The target was a Y4mF family transcriptional regulator from Alteromonadales.

Target sequence: MLLEAKDTKTIGRIAKIVRQQQELDQTTAGAFAGCGINFVSQFENGKPTVQLEKALNVLNALGIRVYLDIPDSVSSNKLTELTGQSNHE

Starting nanobody, numbered sequentially along the chain: QVQLVESGGGLVQPGGSLRLSCAASGFTLNDYTSYWVRQAPGKGPEWLSHMKPYRNSAKYTDSVKGRFTISRDNAKNTLYLQMNSLKPDDTAVYYCVAKRLSGGITIYWGQGTQVTVSS

Predicted starting complex, target first:
Amino acid sequence: MLLEAKDTKTIGRIAKIVRQQQELDQTTAGAFAGCGINFVSQFENGKPTVQLEKALNVLNALGIRVYLDIPDSVSSNKLTELTGQSNHE
Amino acid sequence: QVQLVESGGGLVQPGGSLRLSCAASGFTLNDYTSYWVRQAPGKGPEWLSHMKPYRNSAKYTDSVKGRFTISRDNAKNTLYLQMNSLKPDDTAVYYCVAKRLSGGITIYWGQGTQVTVSS
Repeated sequence: MLLEAKDTKTIGRIAKIVRQQQELDQTTAGAFAGCGINFVSQFENGKPTVQLEKALNVLNALGIRVYLDIPDSVSSNKLTELTGQSNHE
Repeated sequence: QVQLVESGGGLVQPGGSLRLSCAASGFTLNDYTSYWVRQAPGKGPEWLSHMKPYRNSAKYTDSVKGRFTISRDNAKNTLYLQMNSLKPDDTAVYYCVAKRLSGGITIYWGQGTQVTVSS
């Protein structure tokens, strides 16, 4: 299921719901994401200044995949290089 | 050498049952929180169930509650997942995971066993 998440409150609330449905406490989720319980709590509460890398690690540890919906007007050549699907080898 | 080795996966029809095993070597499984995690193609990990050290109590995610049963045999150093009433949506690679927080964080993963539920 894909959800639009426009702010840290929405992303944090989604992460909390997914964690709780999987019966994981915050300490355990943090351990699998490589961060402490205080970070997980702050992130889930929507703190706007959290470190992005740690937030992504928590989402990934919970099984939440993150996608960026790129405007169609953007050239795909440089983006394809980042994904490693370039034909330019 | 530390290992977790899953077995018991395979092809089963909807409504069928399988029992997965996870044999631990190189450490005592009862000292760890033991998990079953699955990953379907194109999806992230789903944490299904766990048992805490030195306890027989278990927790389950809602999607498997009542259908799956986690257990641990300390004499065999082995974790089990009894899976009943299997559905096509249960098709995934199943992993066992052992975690301990004492003296730092230690996490071991098995290599996984494929479960396919199909007509």

All structures and outcomes here were predicted by computer, and none has been tested experimentally.

The first step made three replacements in the binder: Lys59Ser in CDR2, and Leu101Trp and Ile105Val in CDR3. Swapped into the starting design, they impaired predicted binding. They removed a positive charge, enlarged one hydrophobic side chain and trimmed another. Neither design could be placed reliably on the target, so no contact explained the loss. The starting design remained the incumbent, the best design so far.

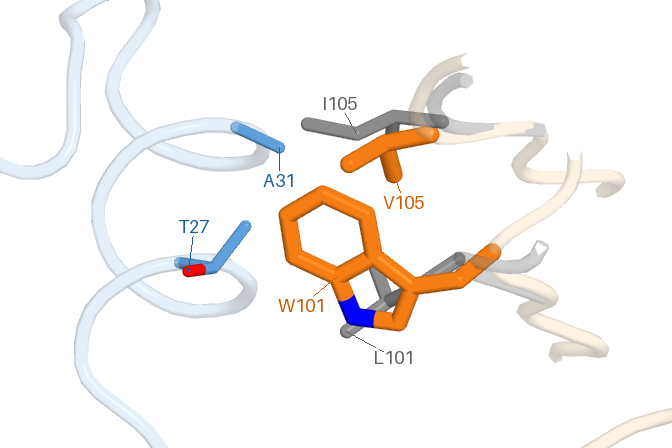
Ile105Val and Leu101Trp are shown near target Thr27 and Ala31, with the old binder laid onto the new pose, old side chains in gray, new ones in orange and target residues in blue. These views use one predicted model apiece and draw its polar contacts as dashes; a bond that most other predictions lack is treated as absent in the text.

When Tyr35Val in CDR1 was introduced with Leu101Ile and Ile107Met in CDR3, predicted binding weakened. Both CDR3 positions stayed hydrophobic, while position 35 lost its aromatic ring. With the binding mode still uncertain, the effect could not be assigned to any one change.

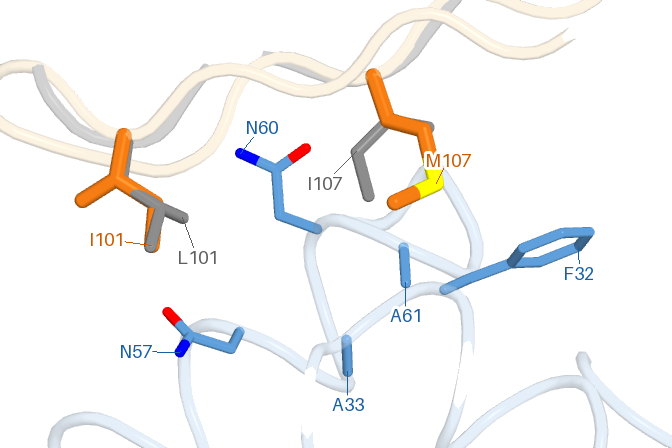
Ile107Met and Leu101Ile appear with target Phe32, Ala33, Asn57, Asn60 and Ala61, the old binder overlaid on the new pose.

Once Tyr35Val alone was in the sequence, computed affinity was lower. No dependable contacts were available, but this step isolated the replacement and suggested that a small, branched side chain could not stand in for the large tyrosine.

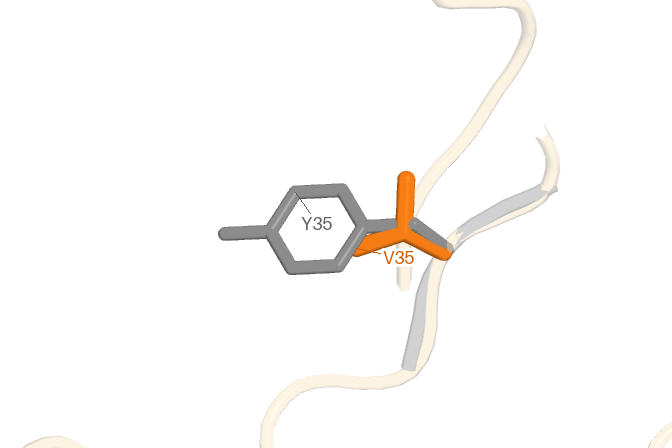
Tyr35Val is shown with the old binder laid onto the new pose and no target residue near enough to draw.

Together, Tyr35Glu, Leu101Phe and Ile107Thr rendered the binder less sticky toward the target in the prediction. Position 101 gained a ring, while positions 35 and 107 became more polar. The pose was too uncertain to show which of these mattered.

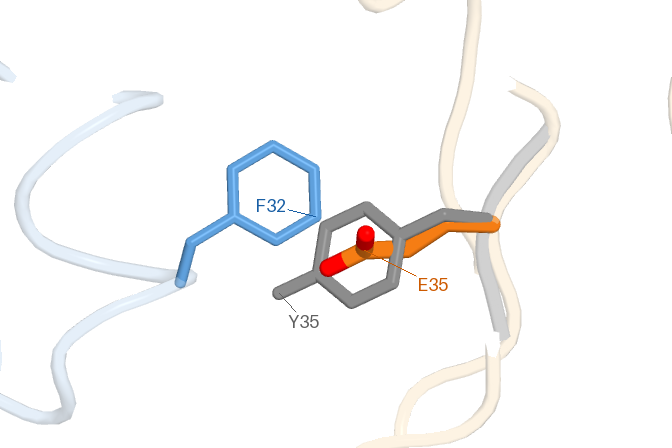
Tyr35Glu appears beside target Phe32, with the old binder superimposed on the new pose.

Swapped into the incumbent, His50Lys in CDR2 impaired modelled binding. A compact, mostly neutral ring gave way to a long, positively charged chain. Either shape or charge could have been responsible, and there was no trustworthy interface to decide between them.

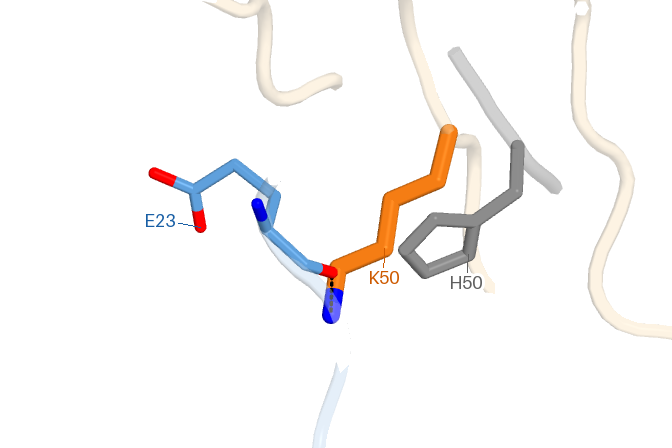
His50Lys is shown with target Glu23.

When Tyr35Arg, Ile105Tyr and Ile107Ser were introduced, binding was predicted to weaken. This step put a charge at position 35 and exchanged two CDR3 isoleucines for hydroxyl-bearing residues, one large and one small. The binder again found no convincing position on the target.

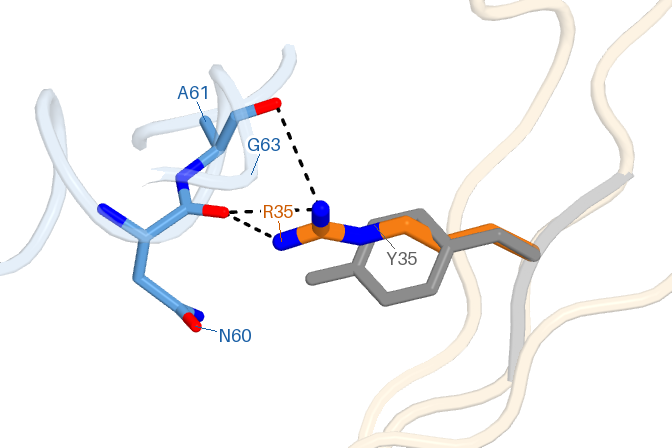
Tyr35Arg appears with target Asn60, Ala61 and Gly63, the old binder laid onto the new pose.

With Tyr35Ile, Lys59Leu and Leu101Ile in the sequence, expected affinity was lower. All three new side chains were aliphatic, yet no reliable pose emerged. In general, hydrophobic surface helps only where the partner offers a matching place to bury it.

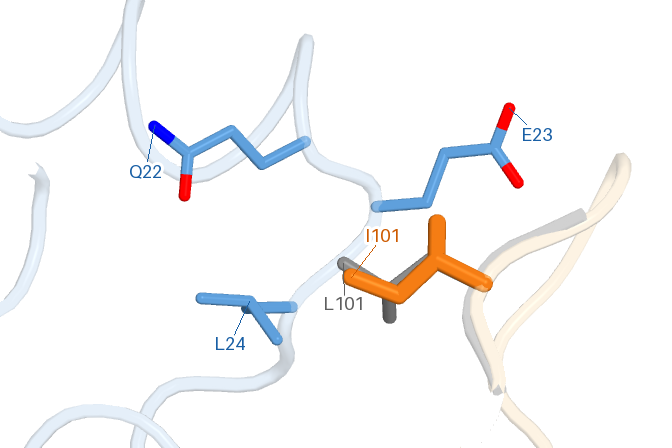
Leu101Ile is shown near target Gln22, Glu23 and Leu24, with the old binder overlaid on the new pose.

The combination of Tyr35Arg, Leu101Asn and Ile107Tyr left the binder with a weaker predicted hold on the target. Arginine at position 35 thus lost ground with a different pair of CDR3 changes too, although the unresolved interface offered no structural reason.

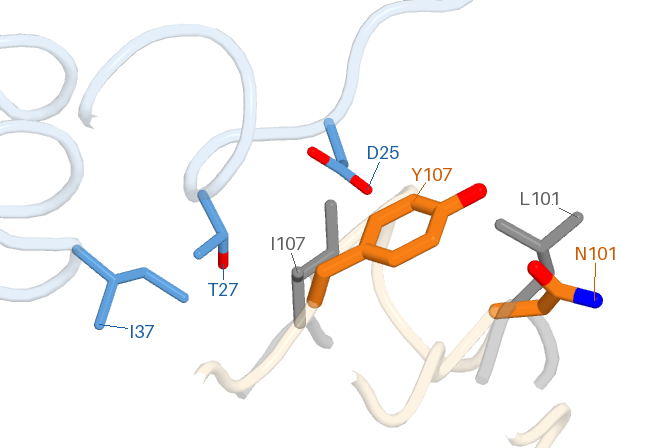
Ile107Tyr and Leu101Asn appear with target Asp25, Thr27 and Ile37, the old binder superimposed on the new pose.

Placed in the incumbent, Ile107Leu did not appreciably alter predicted binding. Leucine has the size and hydrophobicity of isoleucine with different branching, which may be why it was tolerated. The pose stayed uncertain, and the replacement was not kept.

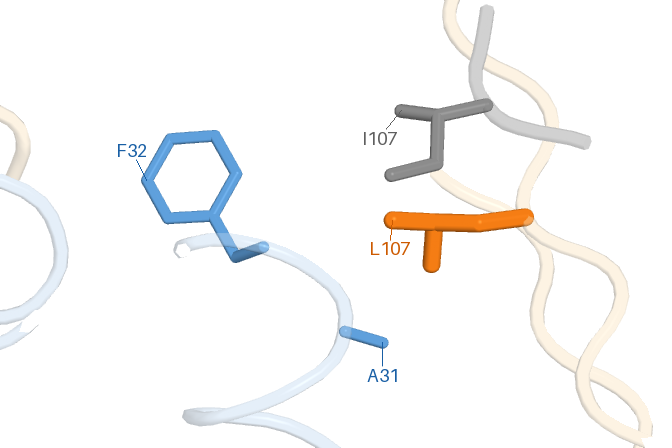
Ile107Leu is shown with target Ala31 and Phe32.

When Tyr35Lys was introduced by itself, computed binding weakened. There were no credible contacts to interpret, but lysine and valine had now each fallen short as single replacements, hinting that the ring at position 35 was useful. The starting design was still the incumbent.

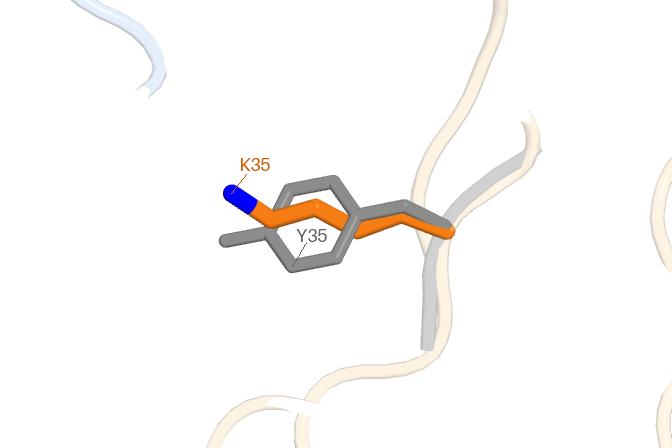
Tyr35Lys is shown with the old binder overlaid on the new pose and no target residue within drawing distance.

Once Asn56Asp in CDR2 and Lys99Leu and Gly104Pro in CDR3 were in the sequence, predicted affinity was far higher. The complex now had a well-defined pose, in which binder Leu99 rested against target Thr28 and Phe32, both helical residues. Leucine plausibly suited that methyl group and aromatic ring better than a charged lysine would. Binder Asp56 and Pro104 made no consistent target contact, although proline could have helped by stiffening CDR3. No variant separated the three, so none could take sole credit, and all were carried forward in the new incumbent.

In this pose, binder Tyr35, Val97 and Ile107 also gathered around target Phe32. Binder Leu101 met target Thr27 and binder Ile105 met target Ala31, so CDR3 covered one face of the helix.

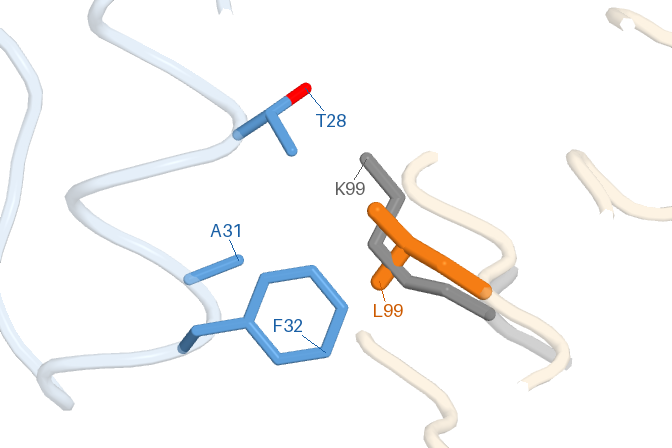
Lys99Leu is shown with target Thr28, Ala31 and Phe32.

Leu101Val, Ile105Gln and Ile107Ser rendered this new incumbent less sticky in the prediction. Binder Val101 still met target Thr27, and Gln105 still met target Ala31, but Ser107 only grazed the target Phe32 ring that isoleucine had packed against. Elsewhere, binder Tyr35 gained a hydrogen bond to target Thr28, and Leu99 reached target Ala31. Those gains did not compensate, suggesting that hydrophobic cover on the ring mattered more, though the serine was not tested alone.

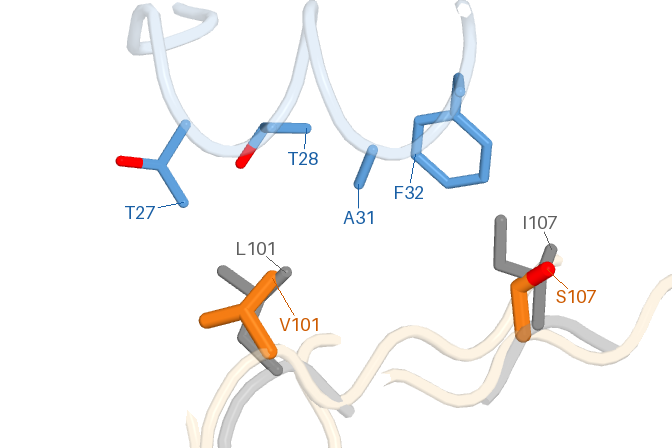
Leu101Val and Ile107Ser appear with target Thr27, Thr28, Ala31 and Phe32.

Swapped into the incumbent, His50Asn, Val97Phe and Ile107Arg severely impaired predicted binding. Binder position 50 went from packing against target Glu23 to hydrogen bonding with its backbone. Phe97 touched target Phe32 as valine had, while Arg107 gave up that ring for a hydrogen bond to the backbone of target Ala31.

The neighbours changed too. Binder Tyr35 and Leu99 both lost target Phe32, gaining respectively a hydrogen bond to target Thr28 and packing with target Ala31. In the framework, Pro45 picked up target Ala61 and Asp62 lost target Gln21. The bulkier Phe97 or the charged Arg107 may have disrupted the hydrophobic cluster, at a cost the new hydrogen bonds could not repay.

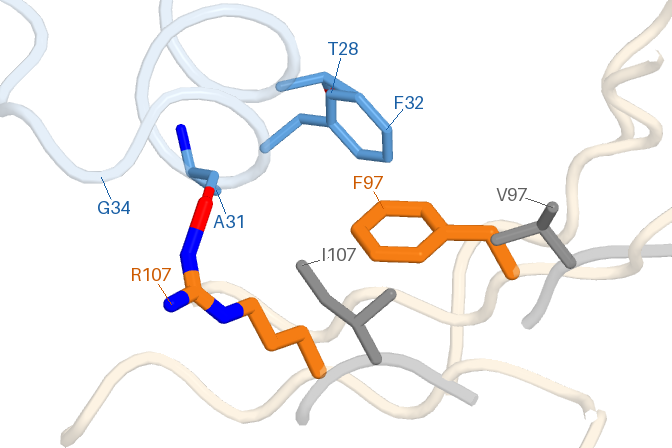
Ile107Arg and Val97Phe are shown with target Thr28, Ala31, Phe32 and Gly34.

When Leu99Val, Leu101Gly and Ile107Pro were introduced, modelled binding weakened sharply. The shorter Val99 lost target Phe32 and scarcely reached target Thr28, and Gly101 had no side chain to lay against target Thr27. Pro107 kept contact with target Phe32 and added Ala31, though proline may also have strained the binder's backbone.

Binder Tyr35 again traded target Phe32 for a hydrogen bond to Thr28, and binder Asp62 left target Gln21. New packing of binder Trp47 on target Thr28 and a hydrogen bond from binder His50 to the target Glu23 backbone did not rescue the design. A reasonable inference was that CDR3 needed side chains long enough to reach the helix.

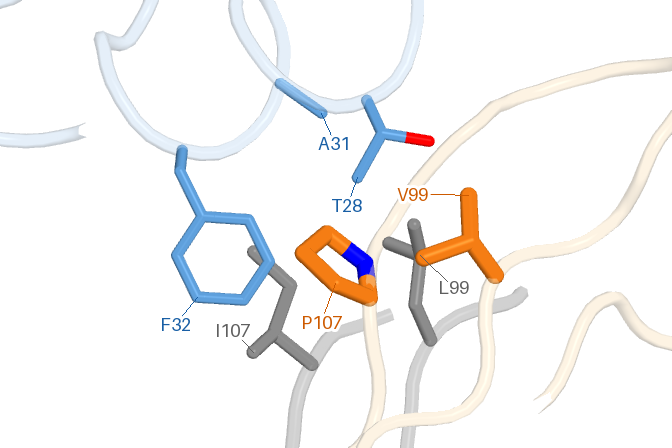
Ile107Pro and Leu99Val appear with target Thr28, Ala31 and Phe32.

With Ile107Phe as the only replacement, computed affinity was lower. Both the old and new side chains lay against target Phe32, and nothing changed elsewhere, so the contacts did not explain the drop. Perhaps a rigid ring fitted this space less comfortably than a smaller aliphatic chain.

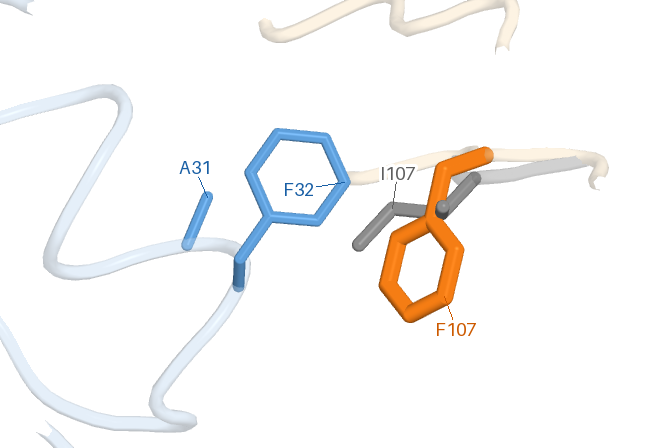
Ile107Phe is shown beside target Ala31 and Phe32.

Tyr35Gly, Ile105Tyr and Ile107Val made the binder far less sticky in the prediction. Tyrosine at position 35 had leaned on target Leu24 and Phe32, whereas glycine merely brushed the latter. Binder position 105 moved from target Ala31 to Thr27 and Ile37, and position 107 slid from target Phe32 to Ala31.

The whole pose shifted. The backbones of binder Gly42 and Trp47 lost their hydrogen bonds to target Arg65 and Gln22, and binder Pro45 moved from target Gly63 to Ala33. Binder Val37 now met target Phe32, and the binder Gly44 backbone bonded to target Asn60. Removing a central ring while adding bulk in CDR3 may have pushed the binder into a poorer fit.

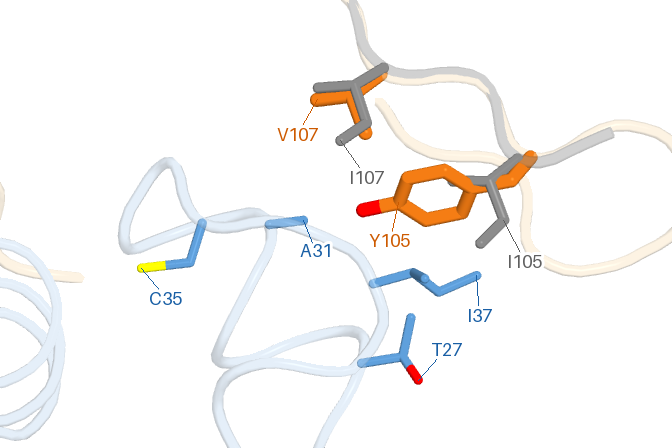
Ile105Tyr and Ile107Val appear with target Thr27, Ala31, Cys35 and Ile37, the old binder laid onto the new pose.

Swapped into the incumbent, Tyr35Phe boosted predicted binding. Binder Phe35 retained the contacts with target Leu24 and Phe32 and added packing against target Thr28. Only a hydroxyl had been removed, which suggested that the ring was the useful part and could sit closer to the threonine without its polar tip. This agreed with earlier steps, in which a hydrogen bond from that tyrosine to the threonine had appeared only in less favored designs. The replacement was kept.

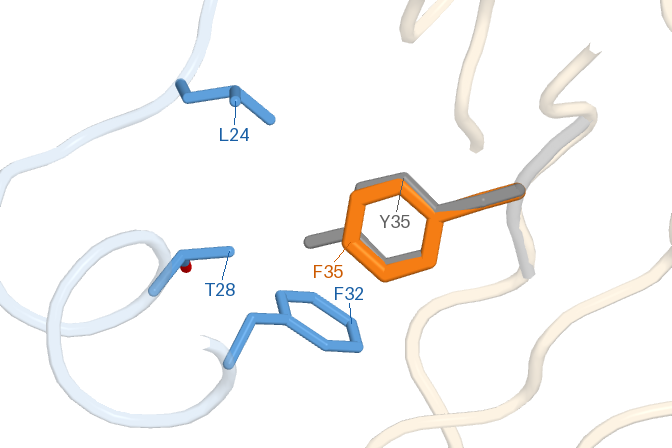
Tyr35Phe is shown with target Leu24, Thr28 and Phe32.

The best design overall carried Tyr35Phe, Asn56Asp, Lys99Leu and Gly104Pro. It was predicted to bind far better than the starting nanobody, through a confidently modelled interface.

Final sequence: QVQLVESGGGLVQPGGSLRLSCAASGFTLNDYTSFWVRQAPGKGPEWLSHMKPYRDSAKYTDSVKGRFTISRDNAKNTLYLQMNSLKPDDTAVYYCVALRLSGPITIYWGQGTQVTVSS

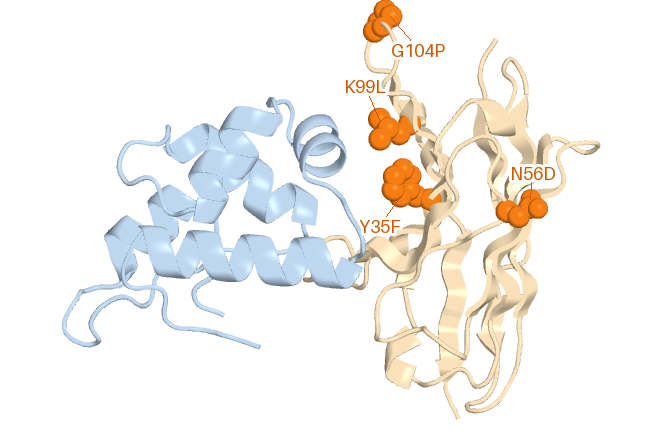
The whole final complex is shown with the target in pale blue, the binder in pale orange and the side chains that differ from the start as orange spheres.

What the predictions favored was a hydrophobic cradle for target Phe32, built from binder Phe35, Trp47, Val97, Leu99, Ile107 and Trp109. Position 35 did best with an aromatic ring lacking a hydroxyl, and position 99 with leucine, which arrived alongside Asp56 and Pro104. Position 107 suited a medium-sized aliphatic side chain. Aliphatic Leu101 and Ile105 extended the cover to target Thr27 and Ala31, although they and Val97 were varied only in combinations.

Around that core, the favored pose engaged the target's loops. Binder His50 and Lys59 lay against target Glu23, while the framework supplied hydrogen bonds from Gly42 to target Arg65, from Trp47 to target Gln22 and Ala61, and from Thr61 to target Gln21.

The predictions argued against nonaromatic residues at binder position 35, lysine at 50, phenylalanine at 107, and combinations that shortened the contacting CDR3 side chains or made them polar. Above all, they favored keeping close hydrophobic packing around target Phe32 over trading it for new hydrogen bonds.